# Designing a minibinder against CheD

The target is the probable chemoreceptor glutamine deamidase CheD from an Armatimonadota bacterium.

Target sequence: MCRNELNLQREDQALDDGIARMGEVVFSNQSMPVLRALGLGSCIGLCVLDPVLKLGCIAHIMLPESRSSKASTAPAKFADTTVEYIANEMRAKGAVKSRLRSAIVGGAQLFSFGEANERLDVGRRNAEVVKRMLKKAGIKLVAEDIGGSKGRTVILNTITGEVLVKQAGTQEYCLAKLS

Starting minibinder: MSRAKKREILLMNLFDAYQEVYALKEYSDNPKKIRMYKRLMRKLSRLIRKVATQNLSIEELEEVEKEMYEIMDEAKQ

This is the structural model for those sequences.
């Protein structure tokens, strides 16, 4: 079991454990080729991989759109800014944009009061913005597991390109192989 | 349902509850509601910590779940 604040914003010294917490983007390296995002309810786990370099990341995206010009130190807080951040960082790390492959997981709605007020359907809105921004960036979306009413964990193995998904209380399955 | 599965499901629901109240806070312009959402987020954070760090019985897990729904009902107000 992870610590209660591991999926909230961090107060302790972070370990490089390959887990993208809320609002974070985590990039792979030789010592951390397997990345995870836990507790994806209305949030989106965005997986991006350059399968030639075996270089990838997961973003744990929280909200669909930034409001006003407020600055944020959390690079995945907003869907409308995260994809461009990832594209820039991947390029700086040597990735080639035309090789990038992506998958998205999450965007659920677990609590019914969002149904009574559609502006509160953050999960659906997150997914819509991420897809739009991926298309705008020219990043191929290979697969998605979005919506519904169950939380998910996503795992990206940057060596194999496999994207595994586990819903609470079930067995994990392979959503896609990014290649 | 086993205690381990119930804990796993409850913990995921608590994280989502926290995320939903966070969104309500971030998109609200009402200072009284923002203060309420912050208070509810603190309550949810304490429940998350309790479930993640303590060896709770099935009955205690059910009490946490009831409190989570009460929090979410209040957030709806």
């Amino acid at each position: 079991m992870c610590r209660n604040e591991l999926n909230l914003q961090r107060e302790d010294q972070a370990l490089d454990d390959g887990i993208a917490r809320m609002g974070e983007v985590v990039f792979s390296n030789q010592s951390m080729p397997v990345l995870r995002a836990l507790g994806l309810g209305s949030c989106i786990g965005l997986c991006v991989l350059d399968p030639v370099l075996k270089l990838g990341c997961i973003a744990h995206i929280m909200l669909p759109e930034s409001r006003s010009s407020k600055a944020s130190t959390a690079p995945a807080k907003f869907a409308d800014t995260t994809v461009e951040y990832i594209a820039n960082e991947m390029r700086a790390k040597g990735a080639v944009k035309s090789r990038l492959r992506s998958a998205i997981v999450g965007g659920a709605q677990l609590f019914s009061f969002g149904e009574a007020n559609e502006r509160l359907d953050v999960g659906r809105r997150n997914a819509e913005v991420v897809k739009r921004m991926l298309k705008k960036a020219g990043i191929k979306l290979v697969a998605e597991d979005i919506g519904g009413s169950k939380g998910r964990t996503v795992i990206l193995n940057t060596i194999t390109g496999e994207v595994l998904v586990k819903q609470a209380g079930t067995q994990e399955y392979c959503l896609a192989k990014l290649s | 349902m086993s205690r381990a599965k119930k804990r796993e499901i409850l913990l995921m629901n608590l994280f989502d509850a926290y995320q939903e109240v966070y969104a309500l806070k971030e998109y609200s312009d009402n200072p009284k509601k923002i203060r309420m959402y912050k208070r509810l987020m603190r309550k949810l954070s304490r429940l998350i910590r309790k479930v993640a760090t303590q060896n709770l019985s099935i009955e205690e897990l059910e009490e946490v779940e009831k409190e989570m729904y009460e929090i979410m009902d209040e957030a709806k107000q």

Every structure and every verdict on binding here comes from computation, and none has been measured.

## Trial 1: M72K

Q: What does lysine do in place of Met72, in the binder's third helix?

A: The variant comes out behind in the prediction. Met72 rests against the target's Phe111 and Phe113, and with lysine the complex can no longer be modelled reliably. A charged tip probably suits these greasy rings poorly. The starting sequence remains the working design.

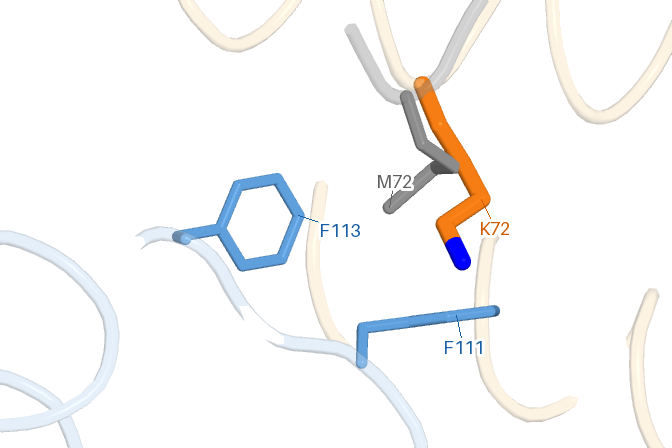
M72K beside target Phe111 and Phe113, with the old side chain gray, the new one orange and target residues blue. These views use one predicted model apiece and draw its polar contacts as dashes; the text goes by what most predictions agree on, which may be fewer bonds.

## Trial 2: D16M

Q: How does methionine compare with Asp16 in the binder's first helix?

A: The modelled interaction gets much stronger. Aspartate touches target Gly41, Leu110 and Phe111 and hydrogen-bonds to the Ser42 backbone. Methionine gives up that bond and Phe111, but adds Ala108, Gln109, Lys150 and Gly151. A long, flexible, nonpolar chain plausibly fills this recess without the cost of burying a charge. Binder Asn13 and Glu20 also gain contact with target Leu110. D16M joins the working design.

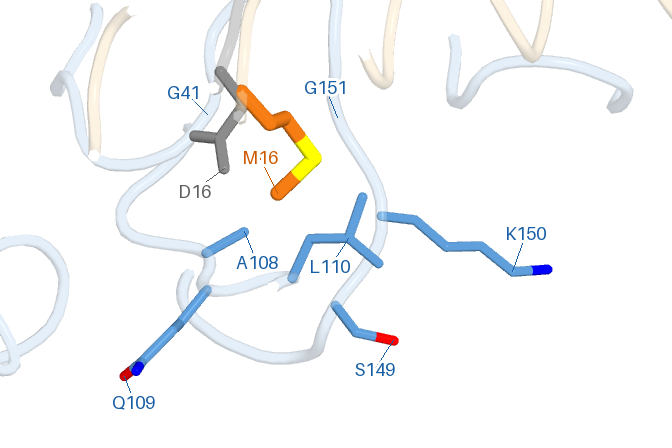
D16M among target Gly41, Ala108, Gln109, Leu110 and Ser149 to Gly151.

## Trial 3: Q19D

Q: What follows when Gln19, a turn further along, becomes aspartate?

A: The design ranks far lower. Glutamine lies against target Met22 and Cys43 and hydrogen-bonds to the backbone of Gly39, Gly41, Ser42 and Cys43. Aspartate only grazes the site. Being one carbon shorter, it probably cannot reach those partners. Gln19 stays.

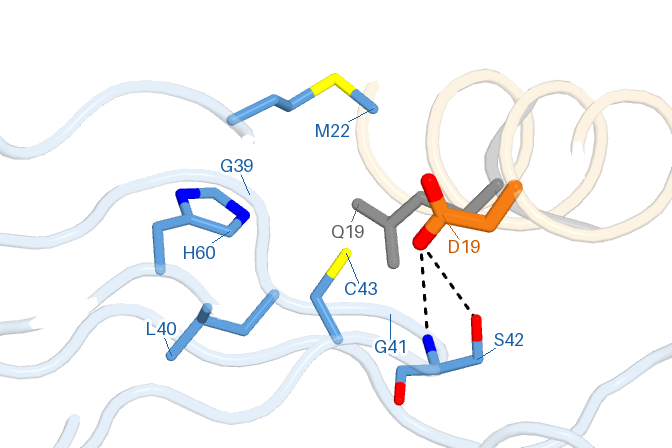
Q19D with target Met22, Gly39 to Cys43 and His60.

## Trial 4: E20A

Q: What is the effect of trimming the binder's Glu20 to alanine?

A: This substitution is expected to enhance affinity. Glutamate touches target Phe111 and hydrogen-bonds to the backbone of Leu110 and Phe111, while alanine meets Phe113 instead. Removing a charge from this oily patch may be worth more than those bonds. New contacts elsewhere, with target Leu6 and Leu8, could also help. E20A is carried forward.

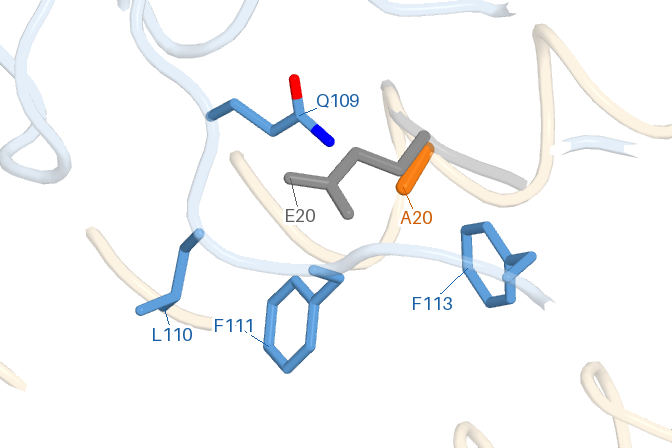
E20A near target Gln109, Leu110, Phe111 and Phe113.

## Trial 5: M12L, Y27N, D29L, M68P

Q: How do two substitutions in the first helix, one in the following loop and one in the third helix fare together?

A: They fall far behind in the prediction, which yields no dependable binding arrangement. In the working design, Met12 touches target Gly39, Gly151 and Ala168, and Tyr27 touches Leu63, Arg67 and Leu120. Binder Asp29 pairs with target Arg67, and binder Met68 meets Phe111. Leucine cannot keep the salt bridge and proline tends to break helices, but no single culprit can be identified. All four are dropped.

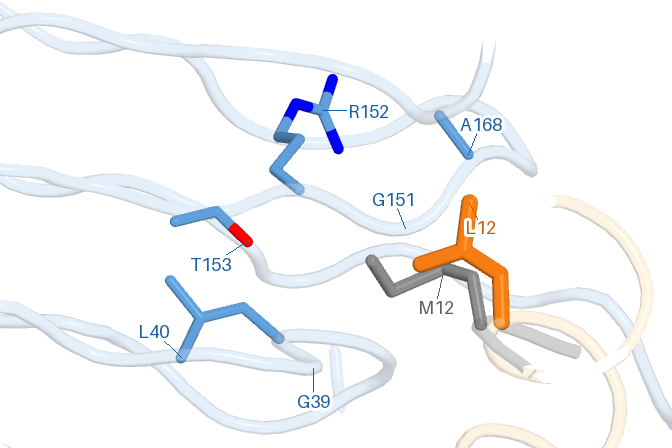
M12L, with the variant laid onto the earlier design's pose, near target Gly39, Leu40, Gly151 to Thr153 and Ala168.

## Trial 6: N13V, F15G, M16H, L24W

Q: What happens with these four substitutions along the first helix?

A: The variant ranks much lower, and its placement on the target is uncertain. Beforehand, binder Asn13 touches target Leu110, Phe15 touches Leu6, Leu8 and Gly39, Met16 fills its recess, and Leu24 meets Phe113. Glycine may loosen the helix, and histidine may fit the recess badly, though the effects cannot be separated. The working design is unchanged.

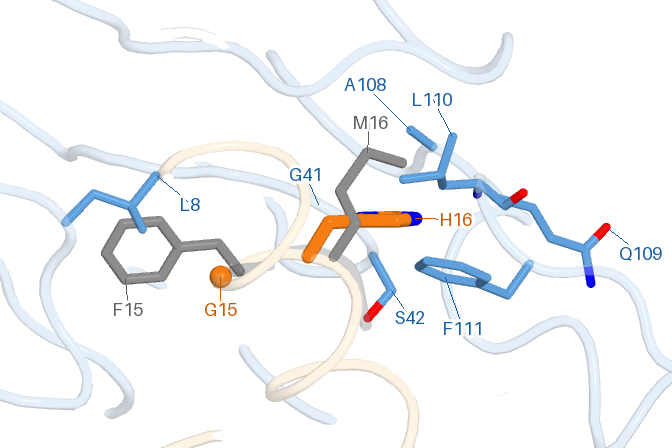
M16H and F15G with target Leu8, Gly41, Ser42 and Ala108 to Phe111.

## Trial 7: R49K

Q: Does it matter whether the binder's second helix carries arginine or lysine at position 49?

A: The predicted ranking holds level. Arginine only brushes target Asn7 and Glu11, and lysine makes no lasting contact, so there seems to be little to lose. Arg49 is retained.

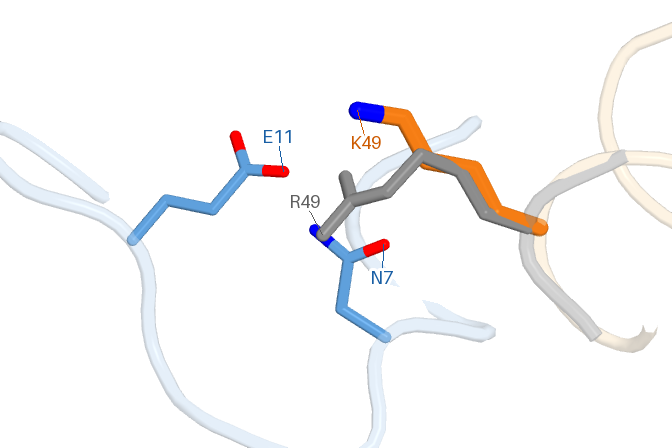
R49K near target Asn7 and Glu11.

## Trial 8: I48V

Q: What about shortening its neighbor, Ile48, to valine?

A: The modelled interaction is essentially unchanged. Both branched, nonpolar side chains reach target Leu8, so the extra carbon appears dispensable. The working design keeps Ile48.

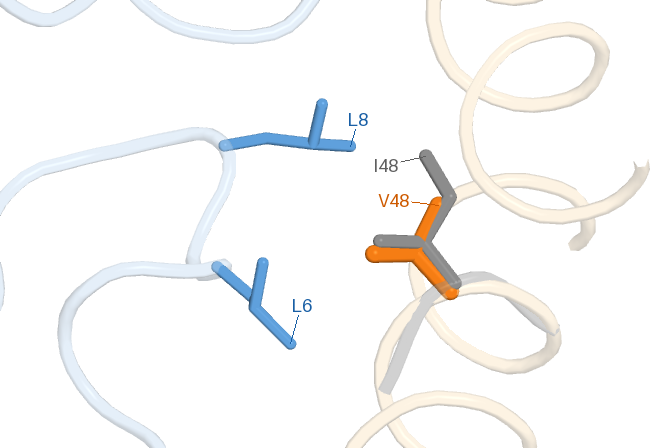
I48V beside target Leu6 and Leu8.

## Trial 9: Y69F

Q: What does removing the hydroxyl from Tyr69, in the binder's third helix, do?

A: Expected affinity stays about the same. Either ring leans on target Phe111, which suggests that the hydroxyl adds little. The substitution is not adopted.

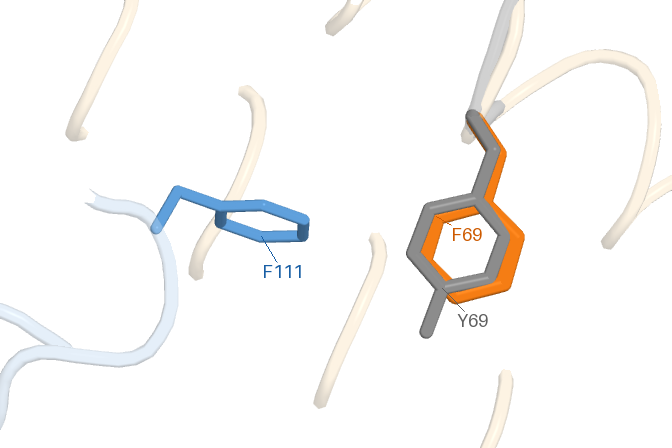
Y69F next to target Phe111.

## Trial 10: M72W

Q: How does tryptophan fare at binder position 72?

A: It ranks alongside the working design. Like methionine, it contacts target Phe111 and Phe113, although binder Lys76 loses its touch on Phe113. Taken with the lysine result, this suggests that nonpolar character matters more here than exact shape. Met72 stays.

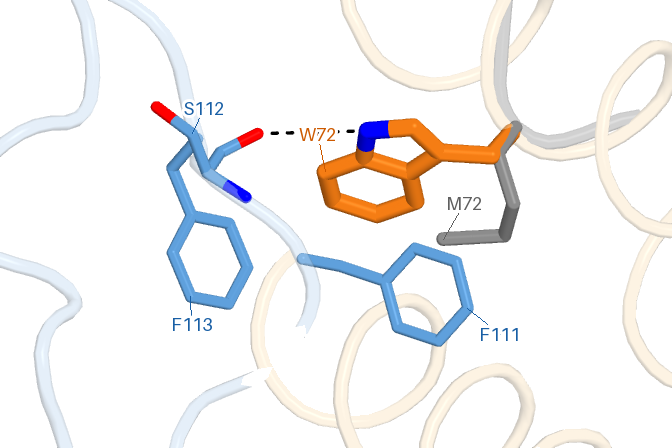
M72W with target Phe111, Ser112 and Phe113.

## Trial 11: A17E

Q: What happens when Ala17, in the binder's first helix, becomes glutamate?

A: The modelled interaction gets much weaker. Alanine sits against target Phe111, whereas glutamate only skims Leu110 and Ser112. Binder Met68, Tyr69 and Met72 all lose Phe111 too. The likely reason is that a charge disrupts the nonpolar cradle the two helices form around that ring. Ala17 is kept.

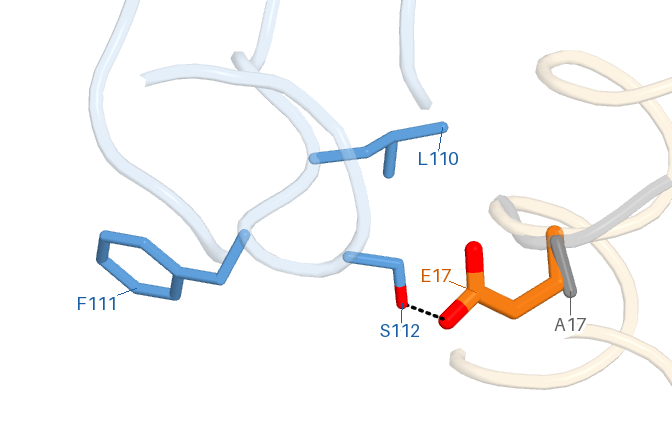
A17E beside target Leu110, Phe111 and Ser112.

## Trial 12: E8W, M12Q, A17Y, I48M

Q: What comes of three substitutions in the first helix and one in the second?

A: Together they are expected to reduce affinity sharply. Binder Trp8 lies along target Lys166 to Gly169 but lacks glutamate's salt bridge to Lys166. Gln12 exchanges methionine's contacts with Gly39, Gly151 and Ala168 for a hydrogen bond to the Gly39 backbone. Tyr17 touches target Leu110 and Phe111, while Met48 lets go of Leu8. The lost charge pair and nonpolar contacts are plausible causes, but neither is tested alone. The set is discarded.

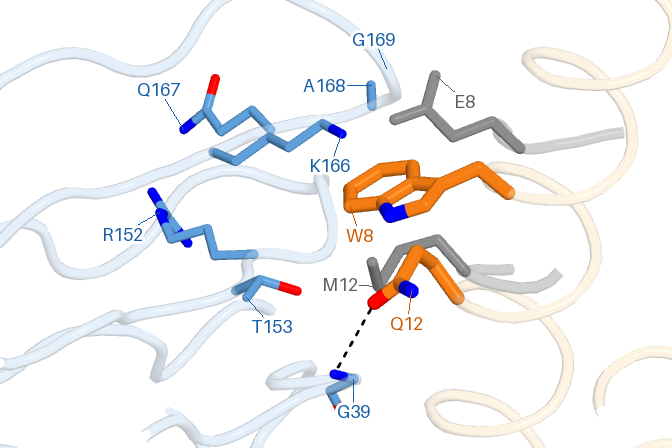
E8W and M12Q with target Gly39, Arg152, Thr153 and Lys166 to Gly169.

## Trial 13: F15D, Q19E, A20M, S28T

Q: Where do these substitutions in the first helix and the loop after it leave the design?

A: It comes out behind in the prediction. Binder Asp15 trades phenylalanine's contacts with target Leu6 and Leu8 for a salt bridge to Arg3. Glu19 hydrogen-bonds to the backbone of target Gly41, Ser42 and Cys43, supporting the idea that aspartate is too short there. Binder Met20 still meets Phe113, and Thr28, like serine, stays off the target. Burying a charge at 19 might be costly, but the contacts do not settle the cause. None of the four is kept.

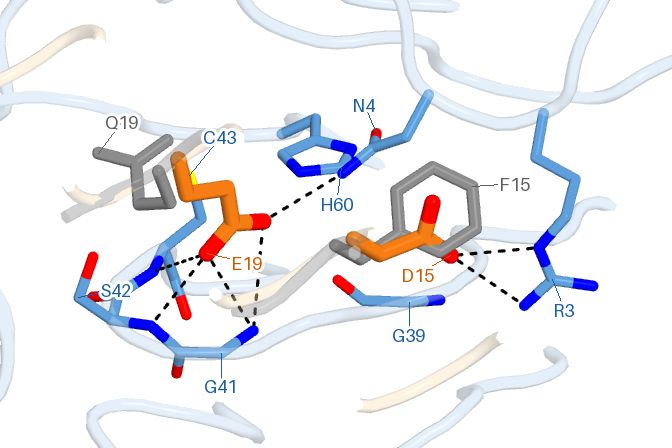
Q19E and F15D with target Arg3, Asn4, Gly39, Gly41 to Cys43 and His60.

## Trial 14: S28E

Q: What does glutamate do in place of the binder's loop residue Ser28?

A: The ranking hardly moves. Serine has no consistent partner, and glutamate makes only glancing contact with target Arg67, apparently too little for the opposite charges to help. Ser28 remains.

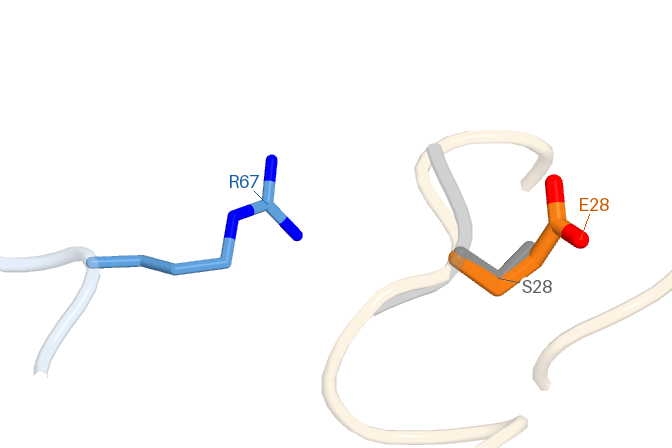
S28E near target Arg67.

## Trial 15: Y69L

Q: How does leucine compare with the binder's Tyr69?

A: The two are about even in the prediction. Leucine makes just a faint contact with target Phe111, where tyrosine rests against it. A ring at 69 therefore looks optional, perhaps because other binder residues also hold Phe111. The working design keeps tyrosine.

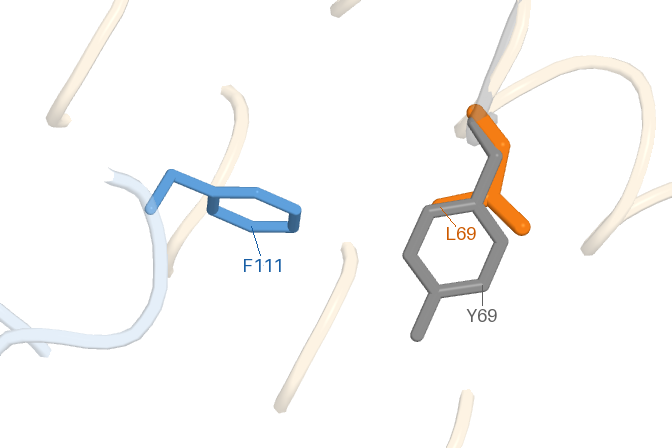
Y69L next to target Phe111.

## Trial 16: L11M, A17F, E26Y, M72F

Q: What is the result of three substitutions in the first helix and one in the third?

A: The modelled interaction is about as strong as before. Binder Met11 keeps the contact with target Leu6, and Phe72 keeps Phe111 and Phe113. Binder Phe17 reaches both Leu110 and Phe111, so bulk alone seems an unlikely explanation for the A17E result. Tyr26 gives up glutamate's salt bridge to target Lys77, but adds contact with Phe78 and hydrogen bonds to Ser66 and Arg67. Gains and losses may cancel, and the set is left out.

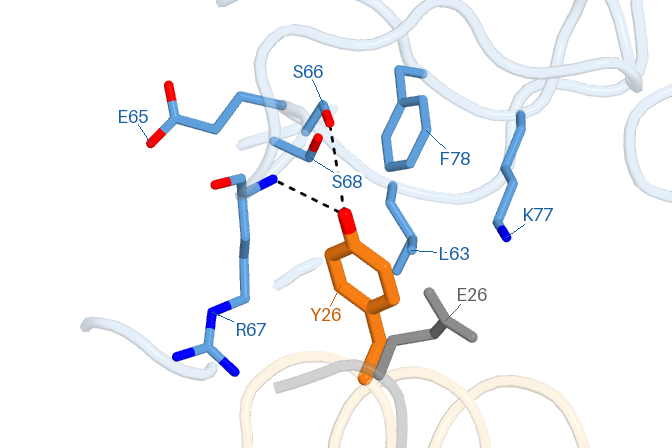
E26Y with target Leu63, Glu65 to Ser68, Lys77 and Phe78.

## Trial 17: R7E, F15D, E26D, M41L

Q: How does the design respond to three acidic substitutions in the first helix and a leucine in the second?

A: It ranks higher. Binder Asp15 again forms a salt bridge with target Arg3 in place of the Leu6 and Leu8 contacts. Binder Asp26 keeps glutamate's links to target Leu63 and Lys77, adds a salt bridge to Arg67, and hydrogen-bonds through its backbone to Arg67 and Lys70. Binder positions 7 and 41 have no regular target partner before or after.

Better charge matching is a reasonable inference, but no one substitution can take the credit, and F15D also appears in a set that ranks lower. All four enter the working design.

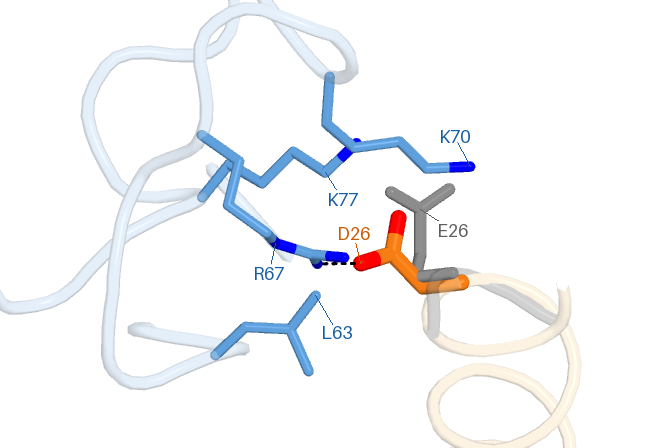
E26D among target Leu63, Arg67, Lys70 and Lys77.

## The final design

The best design overall carries R7E, F15D, D16M, E20A, E26D and M41L. It ranks far above the start, and its interface is predicted with confidence.

Final sequence: MSRAKKEEILLMNLDMAYQAVYALKDYSDNPKKIRMYKRLLRKLSRLIRKVATQNLSIEELEEVEKEMYEIMDEAKQ

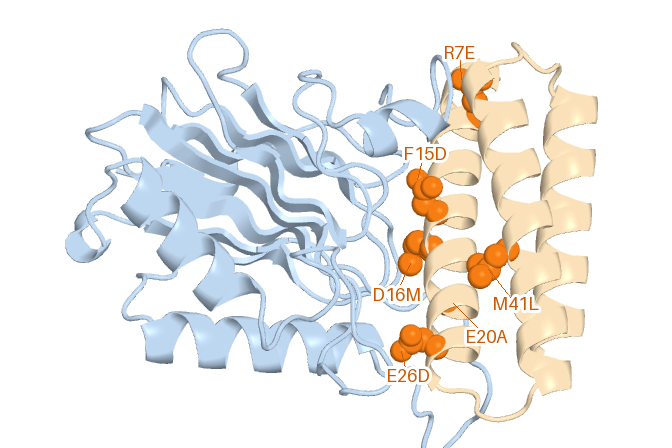
The whole final complex, with the target pale blue, the binder pale orange and side chains that differ from the start as orange spheres.

## What CheD wants from a binder

The predictions favor a first helix that carries most of the interface. Binder position 16 does best with methionine, reaching between target Gly41, Leu110 and Gly151. Position 19 does best with glutamine, long enough to hydrogen-bond to the backbone of the target's Gly39 to Cys43 loop.

Around target Phe111 and Phe113, the models prefer uncharged, largely nonpolar side chains: alanine at binder positions 17 and 20, and methionine or an aromatic at 72. Met12, Leu24 and Met68 add nonpolar contacts, though they are never changed alone. Positions 28, 48, 49 and 69 tolerate the swaps tried without gaining from them.

Acidic residues appear to belong at the edges, with binder Glu8 facing target Lys166, Asp15 facing Arg3, and Asp26 facing Arg67 and Lys77, although this evidence comes from combined substitutions. The predictions argue against aspartate at 16 or 19, glutamate at 17 or 20, and lysine at 72.